Biochemist: The target is a GMP phosphodiesterase delta subunit domain-containing protein from Ecdysozoa: MSVVGKKLSSSIAAQGADTEGPSPTTPTAATGGTSVQSTVTPDYVLQLNKITDDYLCTPDANIYEIDFTRFKIRDLESGAVLFEIAKPSLSDITHTAGSDTKAKDSVASTTNDEPAGAPSAATTTTTGTEDTEETFEPNAGRYVRYQFTPQFLKLKTVGATVEFTVGSKSVKNFRMIERHFFKDRLLKTFDFEFGYCIPFSKNTCEHIYEFPTIPPDLVNEMIQHPFETRSDSFYFVDGCLVMHNKADYAYNGGL

The starting binder is a nanobody: QVQLVETGGGLVQTGGSLRLSCKASGRTSGINLMGWFRQAPGKERDFVAKIRGSDDRTTYADSVKGRFTISRDNASNMVYLLMNNLKPEDTAVYYCAARQRFPFGGGISSSTVYWGQGTQVTVSS

Modelled complex:
Amino acid sequence: MSVVGKKLSSSIAAQGADTEGPSPTTPTAATGGTSVQSTVTPDYVLQLNKITDDYLCTPDANIYEIDFTRFKIRDLESGAVLFEIAKPSLSDITHTAGSDTKAKDSVASTTNDEPAGAPSAATTTTTGTEDTEETFEPNAGRYVRYQFTPQFLKLKTVGATVEFTVGSKSVKNFRMIERHFFKDRLLKTFDFEFGYCIPFSKNTCEHIYEFPTIPPDLVNEMIQHPFETRSDSFYFVDGCLVMHNKADYAYNGGL
Amino acid sequence: QVQLVETGGGLVQTGGSLRLSCKASGRTSGINLMGWFRQAPGKERDFVAKIRGSDDRTTYADSVKGRFTISRDNASNMVYLLMNNLKPEDTAVYYCAARQRFPFGGGISSSTVYWGQGTQVTVSS
């Protein structure tokens, strides 16, 4: 799925056989407009019936300083590496006069910025309203727009390897729940445990993702409606929401 | 992994013109913003101009609007700053900057900012 042909980066994590079982238990909150932080639990997000309108936490909720540094996708059927990306090491970016980047706050006073679409062929790009996309600050973003070919939708299982570092606090019961919708239709829920991380550690995990079987006519609709396939990714530490990321997807080749 | 090299600085008279160039080399995929900053002796680094990679939208500091033009050449990974009607207050070391994005899985992205070594521009009276 996120690996169409080579340069794609997306995780559509597989959670075994069941894509979505509409639970008869009525969700106590059916929308994304819930009370911030104090009530957002794994059970709450598992019951959502659409992509949330807003982020359910602020970037400051990441008190553990979890920082992702590498991402690799391989097709488990062939063993082929389909996509791999890593950001440079600290030494790669701190060795010049440019290391004094903090003095440029005057940059924002003279811009007429606006978000832009991502036109590149077979590449991932990000668009949206993220403030850091328009400045020269090395910040983490919470939104990615993925551009894939139709062949991505034919994948069955992928291994997604992530590498991340943690800050000064131990990370207990690190868990990611990711929910994929096409328009208002739930395609798949993925629920993955990373476990425990000691302070200041670098951690590598591989998630095995089984892609949902999608009826051919729905596949065609997804290809013909770029960026109407969306995901919410919720990251929890010991049951508390610490990160919330959003993505949308095109499967039309983008070329 | 990206290196930025500025050229085109020098000494010029008030009212003159210079064209700065910045070459980006290395693993340049994902660069989505490039620009120029300047630093006069004893002062902080100030924004001059930027150009967005997706649509070439430009933004300028008020002090240079109408006099400076930023542009880029997609084929060569070059960014230019054409500086006209130069004034002594434009005297500074000019730095090229680039922002590179890294889209990860799960809707996570990250970015890195690179800076060049700088090129001196001196405007004499």

Where do they meet?

Structural biologist: Numbering each chain sequentially, the nanobody's CDR3 lies against target strands bearing Phe68, Phe71, Ile85 and Tyr146. Nearby, an acidic target loop presents Phe136 to all three CDRs and the framework. Every structure and binding effect here is computed, not measured.

Biochemist: How does Gly107→Ser look for binding?

Structural biologist: Very poor; predicted binding deteriorates sharply. This CDR3 glycine hydrogen-bonds through its backbone to target Tyr143, Tyr146 and Asn245. The mutant has no reliable pose, perhaps because a side chain cannot fit there.

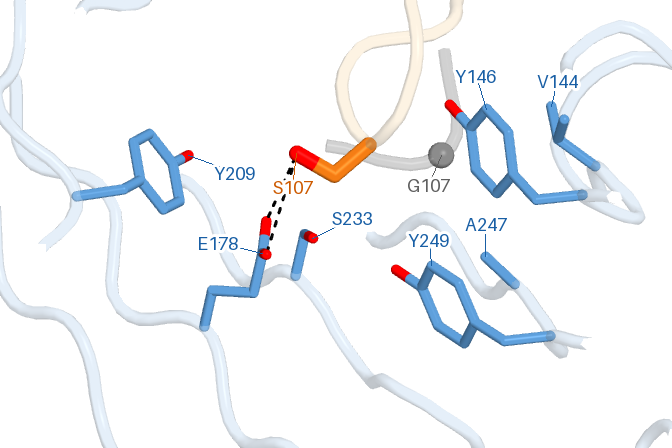
Gly107→Ser, with the old residue gray, the new orange, and target residues including Tyr146 and Glu178 blue. Dashes in these pictures mark polar contacts in a single prediction; the discussion ignores those that don't recur across predictions.

Biochemist: Explain briefly how Phe102→Tyr/Gly107→Trp changes binding.

Structural biologist: It severely erodes predicted binding. Binder Phe102 normally rests against target residues Ile85 through Pro88, but this mutant cannot be placed confidently. Bulk at 107 is a likely culprit, though the edits aren't separated.

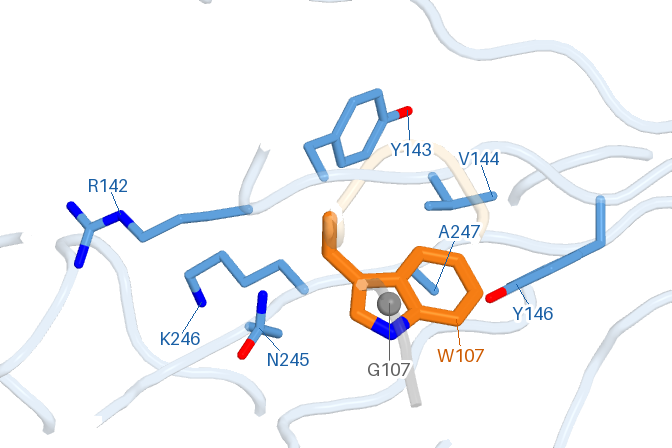
Gly107→Trp overlaid on the parent pose, with target Tyr143, Tyr146 and Asn245.

Biochemist: Would Phe104→Tyr/Gly105→Pro/Ser110→Asp outcompete the parent sequence?

Structural biologist: No, it is predicted to lose badly, with no dependable pose. In the parent, Phe104 nestles among target Phe68, Phe71 and Ile85, Gly105 grazes target Phe71, and Ser110 hydrogen-bonds to target Lys87. An added hydroxyl, a stiffer backbone or a new charge could each disturb that fit.

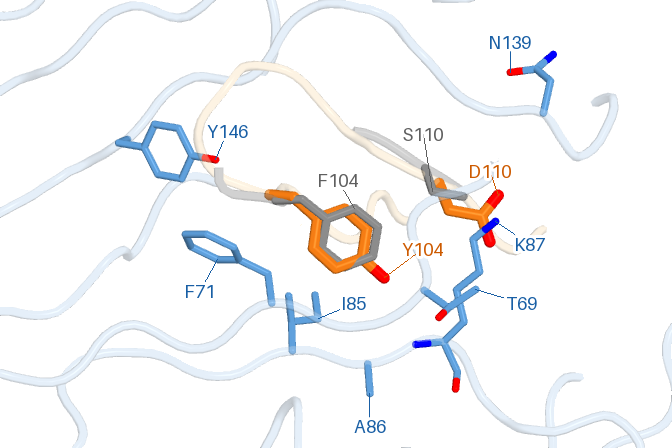
Phe104→Tyr/Ser110→Asp, with target Phe71, Ile85 and Lys87.

Biochemist: Does Ser111→Leu leave affinity intact?

Structural biologist: No, predicted affinity drops. The CDR3 serine hydrogen-bonds to the backbone of target Glu137 and Asn139. Leucine, lacking a hydroxyl, only brushes that loop. The pose shifts, and binder Arg101 loses its salt bridge to target Glu133, although binder Arg99 gains one to target Asp131.

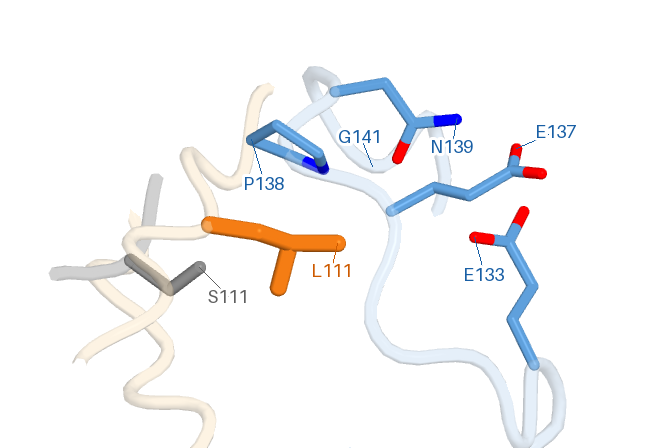
Ser111→Leu, with target Glu137 and Asn139.

Biochemist: How does Arg99→Lys look?

Structural biologist: Promising: modelled binding improves, and this becomes the parent sequence. Lysine keeps arginine's hydrogen bonds to the backbone of target Thr135 and Glu137, drops the one to Thr132, and adds a bond to Asn139 and a salt bridge to Glu134. Binder Arg101 also switches from target Glu133 to Glu134, which loses its bridge to binder Arg52. The smaller charged group may suit this acidic loop better.

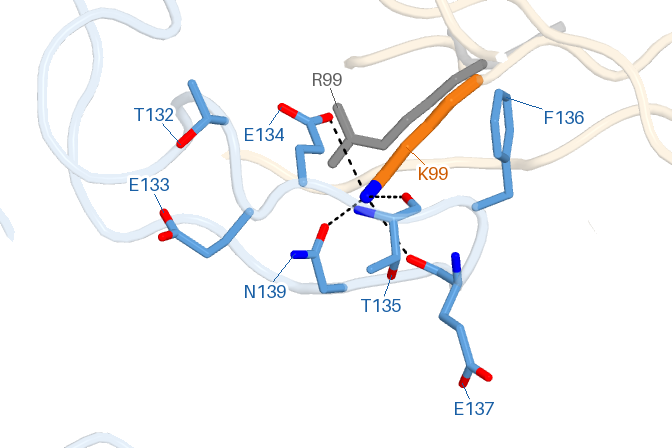
Arg99→Lys, with target Glu134, Thr135, Glu137 and Asn139.

Biochemist: What does Gly105→Ser do to binding?

Structural biologist: It greatly weakens predicted binding, leaving no trustworthy pose. Glycine only skims target Phe71, Tyr146 and Tyr235, so lost contacts explain little. A hydroxyl may be unwelcome among those rings.

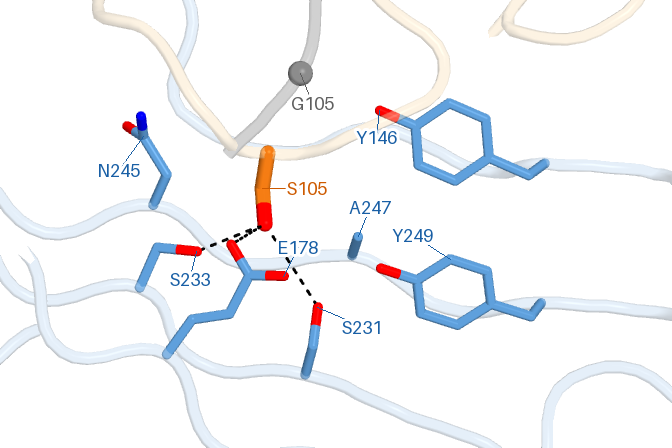
Gly105→Ser, with target Tyr146, Glu178 and Ser233.

Biochemist: Would Gly107→Phe outcompete the parent sequence?

Structural biologist: No, it is expected to lose heavily. Glycine's backbone bonds to target Tyr146 and Asn245, whereas the mutant finds no convincing placement. Since serine also fails, the position probably needs glycine's size or flexibility.

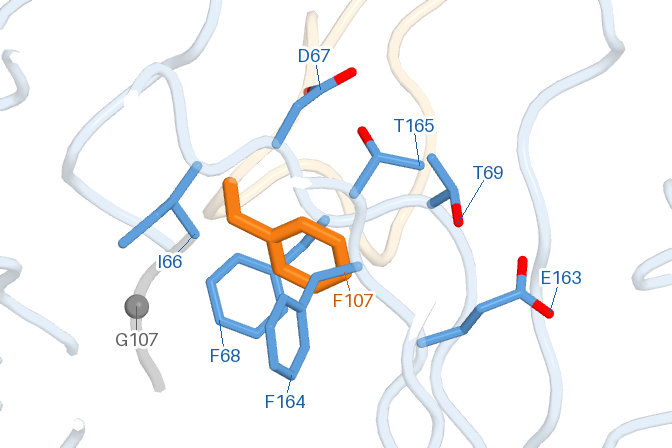
Gly107→Phe overlaid on the parent pose, with target Phe68 and Phe164.

Biochemist: Does Lys50→Gln/Phe102→Asp/Phe104→Leu preserve affinity?

Structural biologist: No, computed affinity plunges and the pose is uncertain. Lys50 in CDR2 normally touches target Phe136 and bonds to the Glu134 backbone, while both binder phenylalanines cover target Ile85. Removing two rings plausibly strips that cover, but no single edit can be blamed.

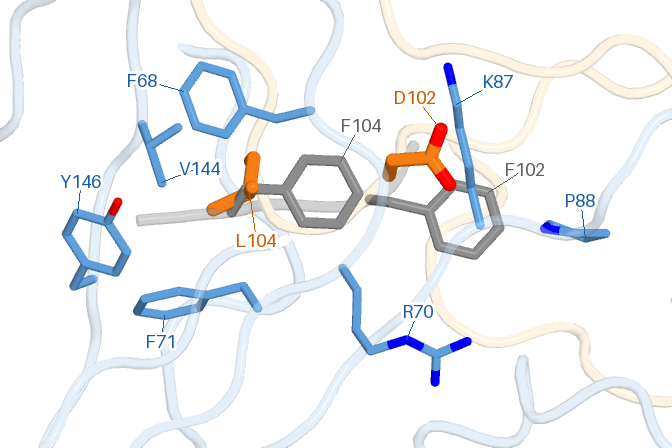
Phe102→Asp/Phe104→Leu overlaid on the parent pose, with target Phe68, Phe71 and Lys87.

Biochemist: How does Gly105→Leu/Gly106→Ser look for binding?

Structural biologist: Promising: predicted binding improves, and both edits carry forward. The glycines make only glancing contact. Leu105 now sits against target Phe71, Ile73 and Tyr209, while Ser106 hydrogen-bonds to target Glu178 and Tyr209 and, through its backbone, Tyr146. Together they seem to fill space with matching chemistry, though their separate contributions are unknown.

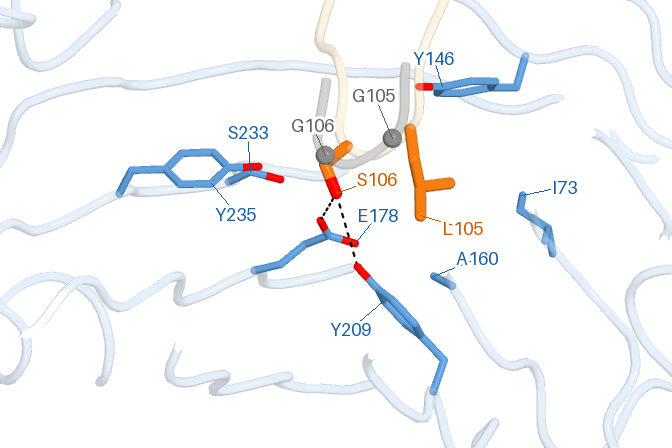
Gly105→Leu/Gly106→Ser, with target Ile73, Glu178 and Tyr209.

Biochemist: How does Arg101→Leu change binding?

Structural biologist: It erodes modelled binding. The CDR3 arginine forms a salt bridge with target Glu134 and a hydrogen bond with Asn139; leucine merely leans on target Thr132. Binder Lys50 picks up the bridge, apparently without compensating fully.

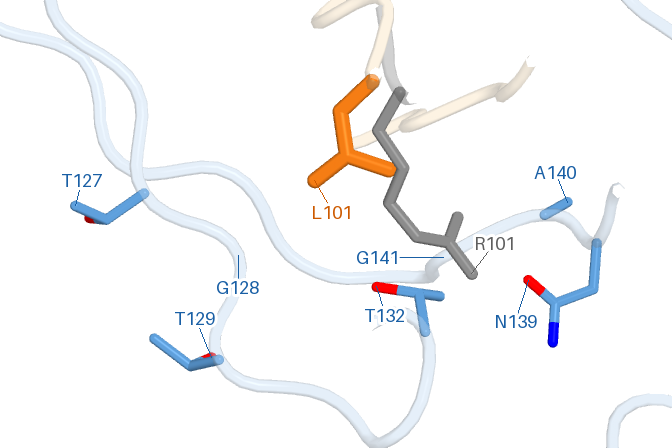
Arg101→Leu, with target Thr132 and Asn139.

Biochemist: Would Ser29→Phe/Lys50→His/Ile108→Asn outcompete the parent sequence?

Structural biologist: Yes, the predictions suggest it would, so it becomes the parent sequence. In CDR1, Phe29 reaches target Ile85, where serine has no lasting contact. His50 retains lysine's contacts with target Glu134 and Phe136, and Asn108, like isoleucine, touches target Phe68. Binder Lys99 also gains a salt bridge to target Glu133. The added hydrophobic contact may help, but credit belongs to the set.

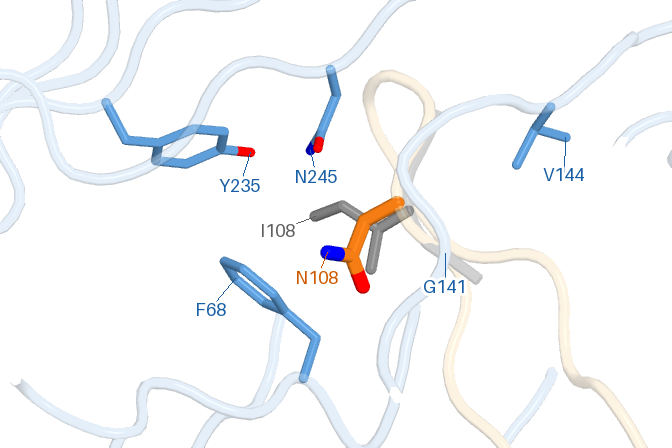
Ile108→Asn, with target Phe68 and Tyr235.

Biochemist: Does Ser110→Pro leave affinity intact?

Structural biologist: No, predicted affinity falls steeply, and no clear pose emerges. This serine now hydrogen-bonds to target Asp67 and Lys87. Proline removes the hydroxyl and constrains the backbone, either of which could unsettle CDR3.

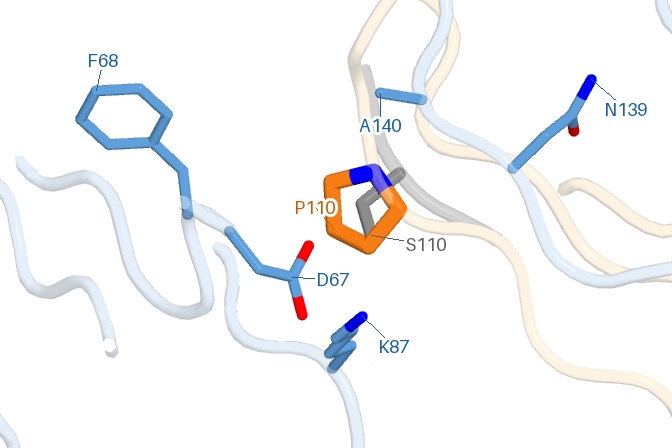
Ser110→Pro overlaid on the parent pose, with target Asp67 and Lys87.

Biochemist: How does Phe102→Leu/Leu105→Thr look?

Structural biologist: Very poor; computed binding deteriorates markedly, and placement is unreliable. Binder Phe102 spans target Ile85 through Pro88, and binder Leu105 meets target Phe71 and Val162. Both replacements offer less hydrophobic surface, which may explain their joint cost.

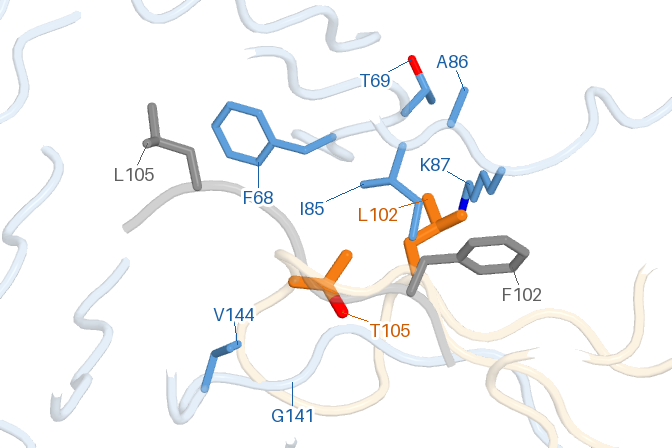
Phe102→Leu/Leu105→Thr overlaid on the parent pose, with target Phe68, Ile85 and Lys87.

Biochemist: Explain how Phe29→Met changes binding.

Structural biologist: It sharply erodes predicted binding. The ring rests on target Ile85, and the methionine mutant has no settled pose. That contact hardly explains so large a loss, since earlier parents manage with serine here.

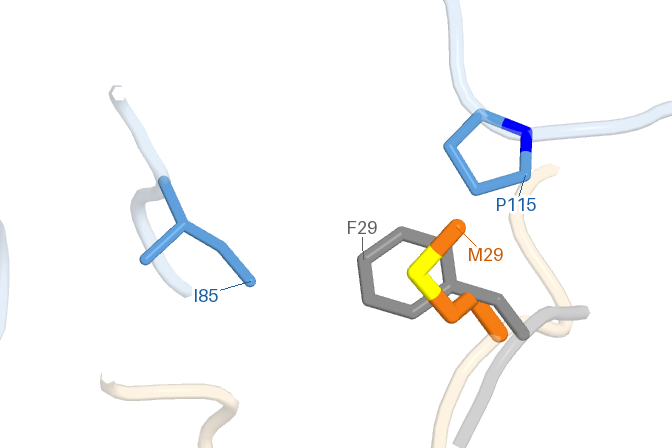
Phe29→Met overlaid on the parent pose, with target Ile85 and Pro115.

Biochemist: Would His50→Met outcompete the parent sequence?

Structural biologist: No, it is predicted to lose by a wide margin. Methionine touches target Glu134 and Phe136 but lacks histidine's hydrogen bond to the Glu134 backbone. The pose shifts: binder Arg101 loses its bonds to target Asn139, and binder Ser106 its bond to target Tyr146, though binder Arg52 regains its salt bridge. A donor at 50 may help hold the alignment.

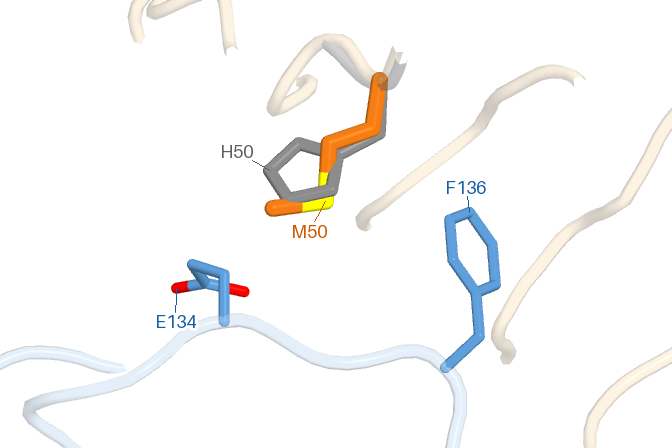
His50→Met, with the parent overlaid on the new pose beside target Glu134 and Phe136.

Biochemist: Does Gly26→Asn/Leu33→Val/Gly107→Glu preserve affinity?

Structural biologist: No, expected affinity drops drastically, without a credible pose. In CDR1, Gly26 has no stable contact, while Leu33 lies against target Glu133, Thr135 and Phe136. Binder Gly107 bonds to target Tyr143 and Tyr146, and its earlier substitutions make glutamate the leading suspect.

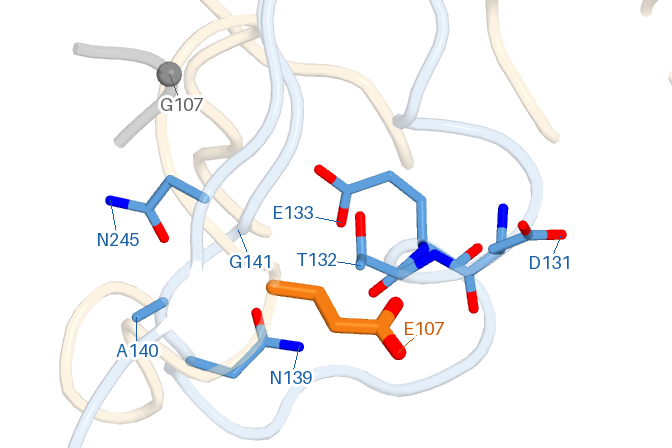
Gly107→Glu overlaid on the parent pose, with target Asn139, Gly141 and Asn245.

Biochemist: How does Gly26→Glu/Arg52→Lys/Ser106→Pro look for binding?

Structural biologist: Very poor; modelled binding is far weaker and the pose unresolved. Binder Gly26 has no steady partner, but Arg52 bonds to the backbone of target Glu130, and Ser106 to target Tyr146, Glu178, Tyr209 and Asn245. Proline probably breaks serine's network, though the other edits may contribute.

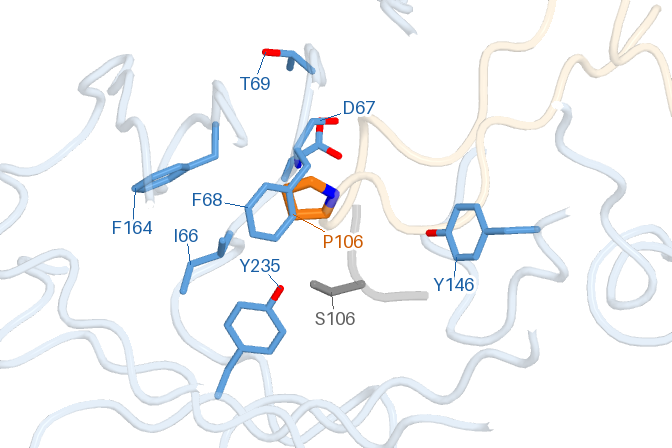
Ser106→Pro overlaid on the parent pose, with target Phe68, Tyr146 and Tyr235.

Biochemist: Which design comes out best?

Structural biologist: The one carrying Ser29→Phe/Lys50→His/Arg99→Lys/Gly105→Leu/Gly106→Ser/Ile108→Asn. It has a confidently modelled interface and far better predicted binding than the start: QVQLVETGGGLVQTGGSLRLSCKASGRTFGINLMGWFRQAPGKERDFVAHIRGSDDRTTYADSVKGRFTISRDNASNMVYLLMNNLKPEDTAVYYCAAKQRFPFLSGNSSSTVYWGQGTQVTVSS

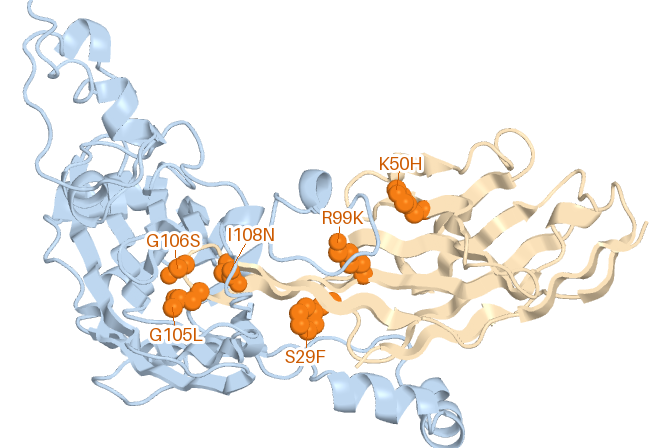
The final complex, with the target pale blue, the binder pale orange and changed side chains as orange spheres.

Biochemist: What does this target want from a binder?

Structural biologist: The predictions favor hydrophobic side chains against its strands: binder Phe102, Phe104 and Leu105, supported by Phe29. They favor glycine at 107, and small hydrogen-bonding serines at 106, 110 and 111. At the acidic loop, they favor positive binder residues, Lys99 and Arg101, and a donor such as His50, with binder Leu33, Phe37 and Val113 surrounding target Phe136.

They disfavor side chains at binder position 107, serine at 105, leucine at 101 or 111, methionine at 29 or 50, and proline at 110. Prolines at 105 or 106 and loss of the CDR3 phenylalanines also look risky, though that evidence comes only from combined edits.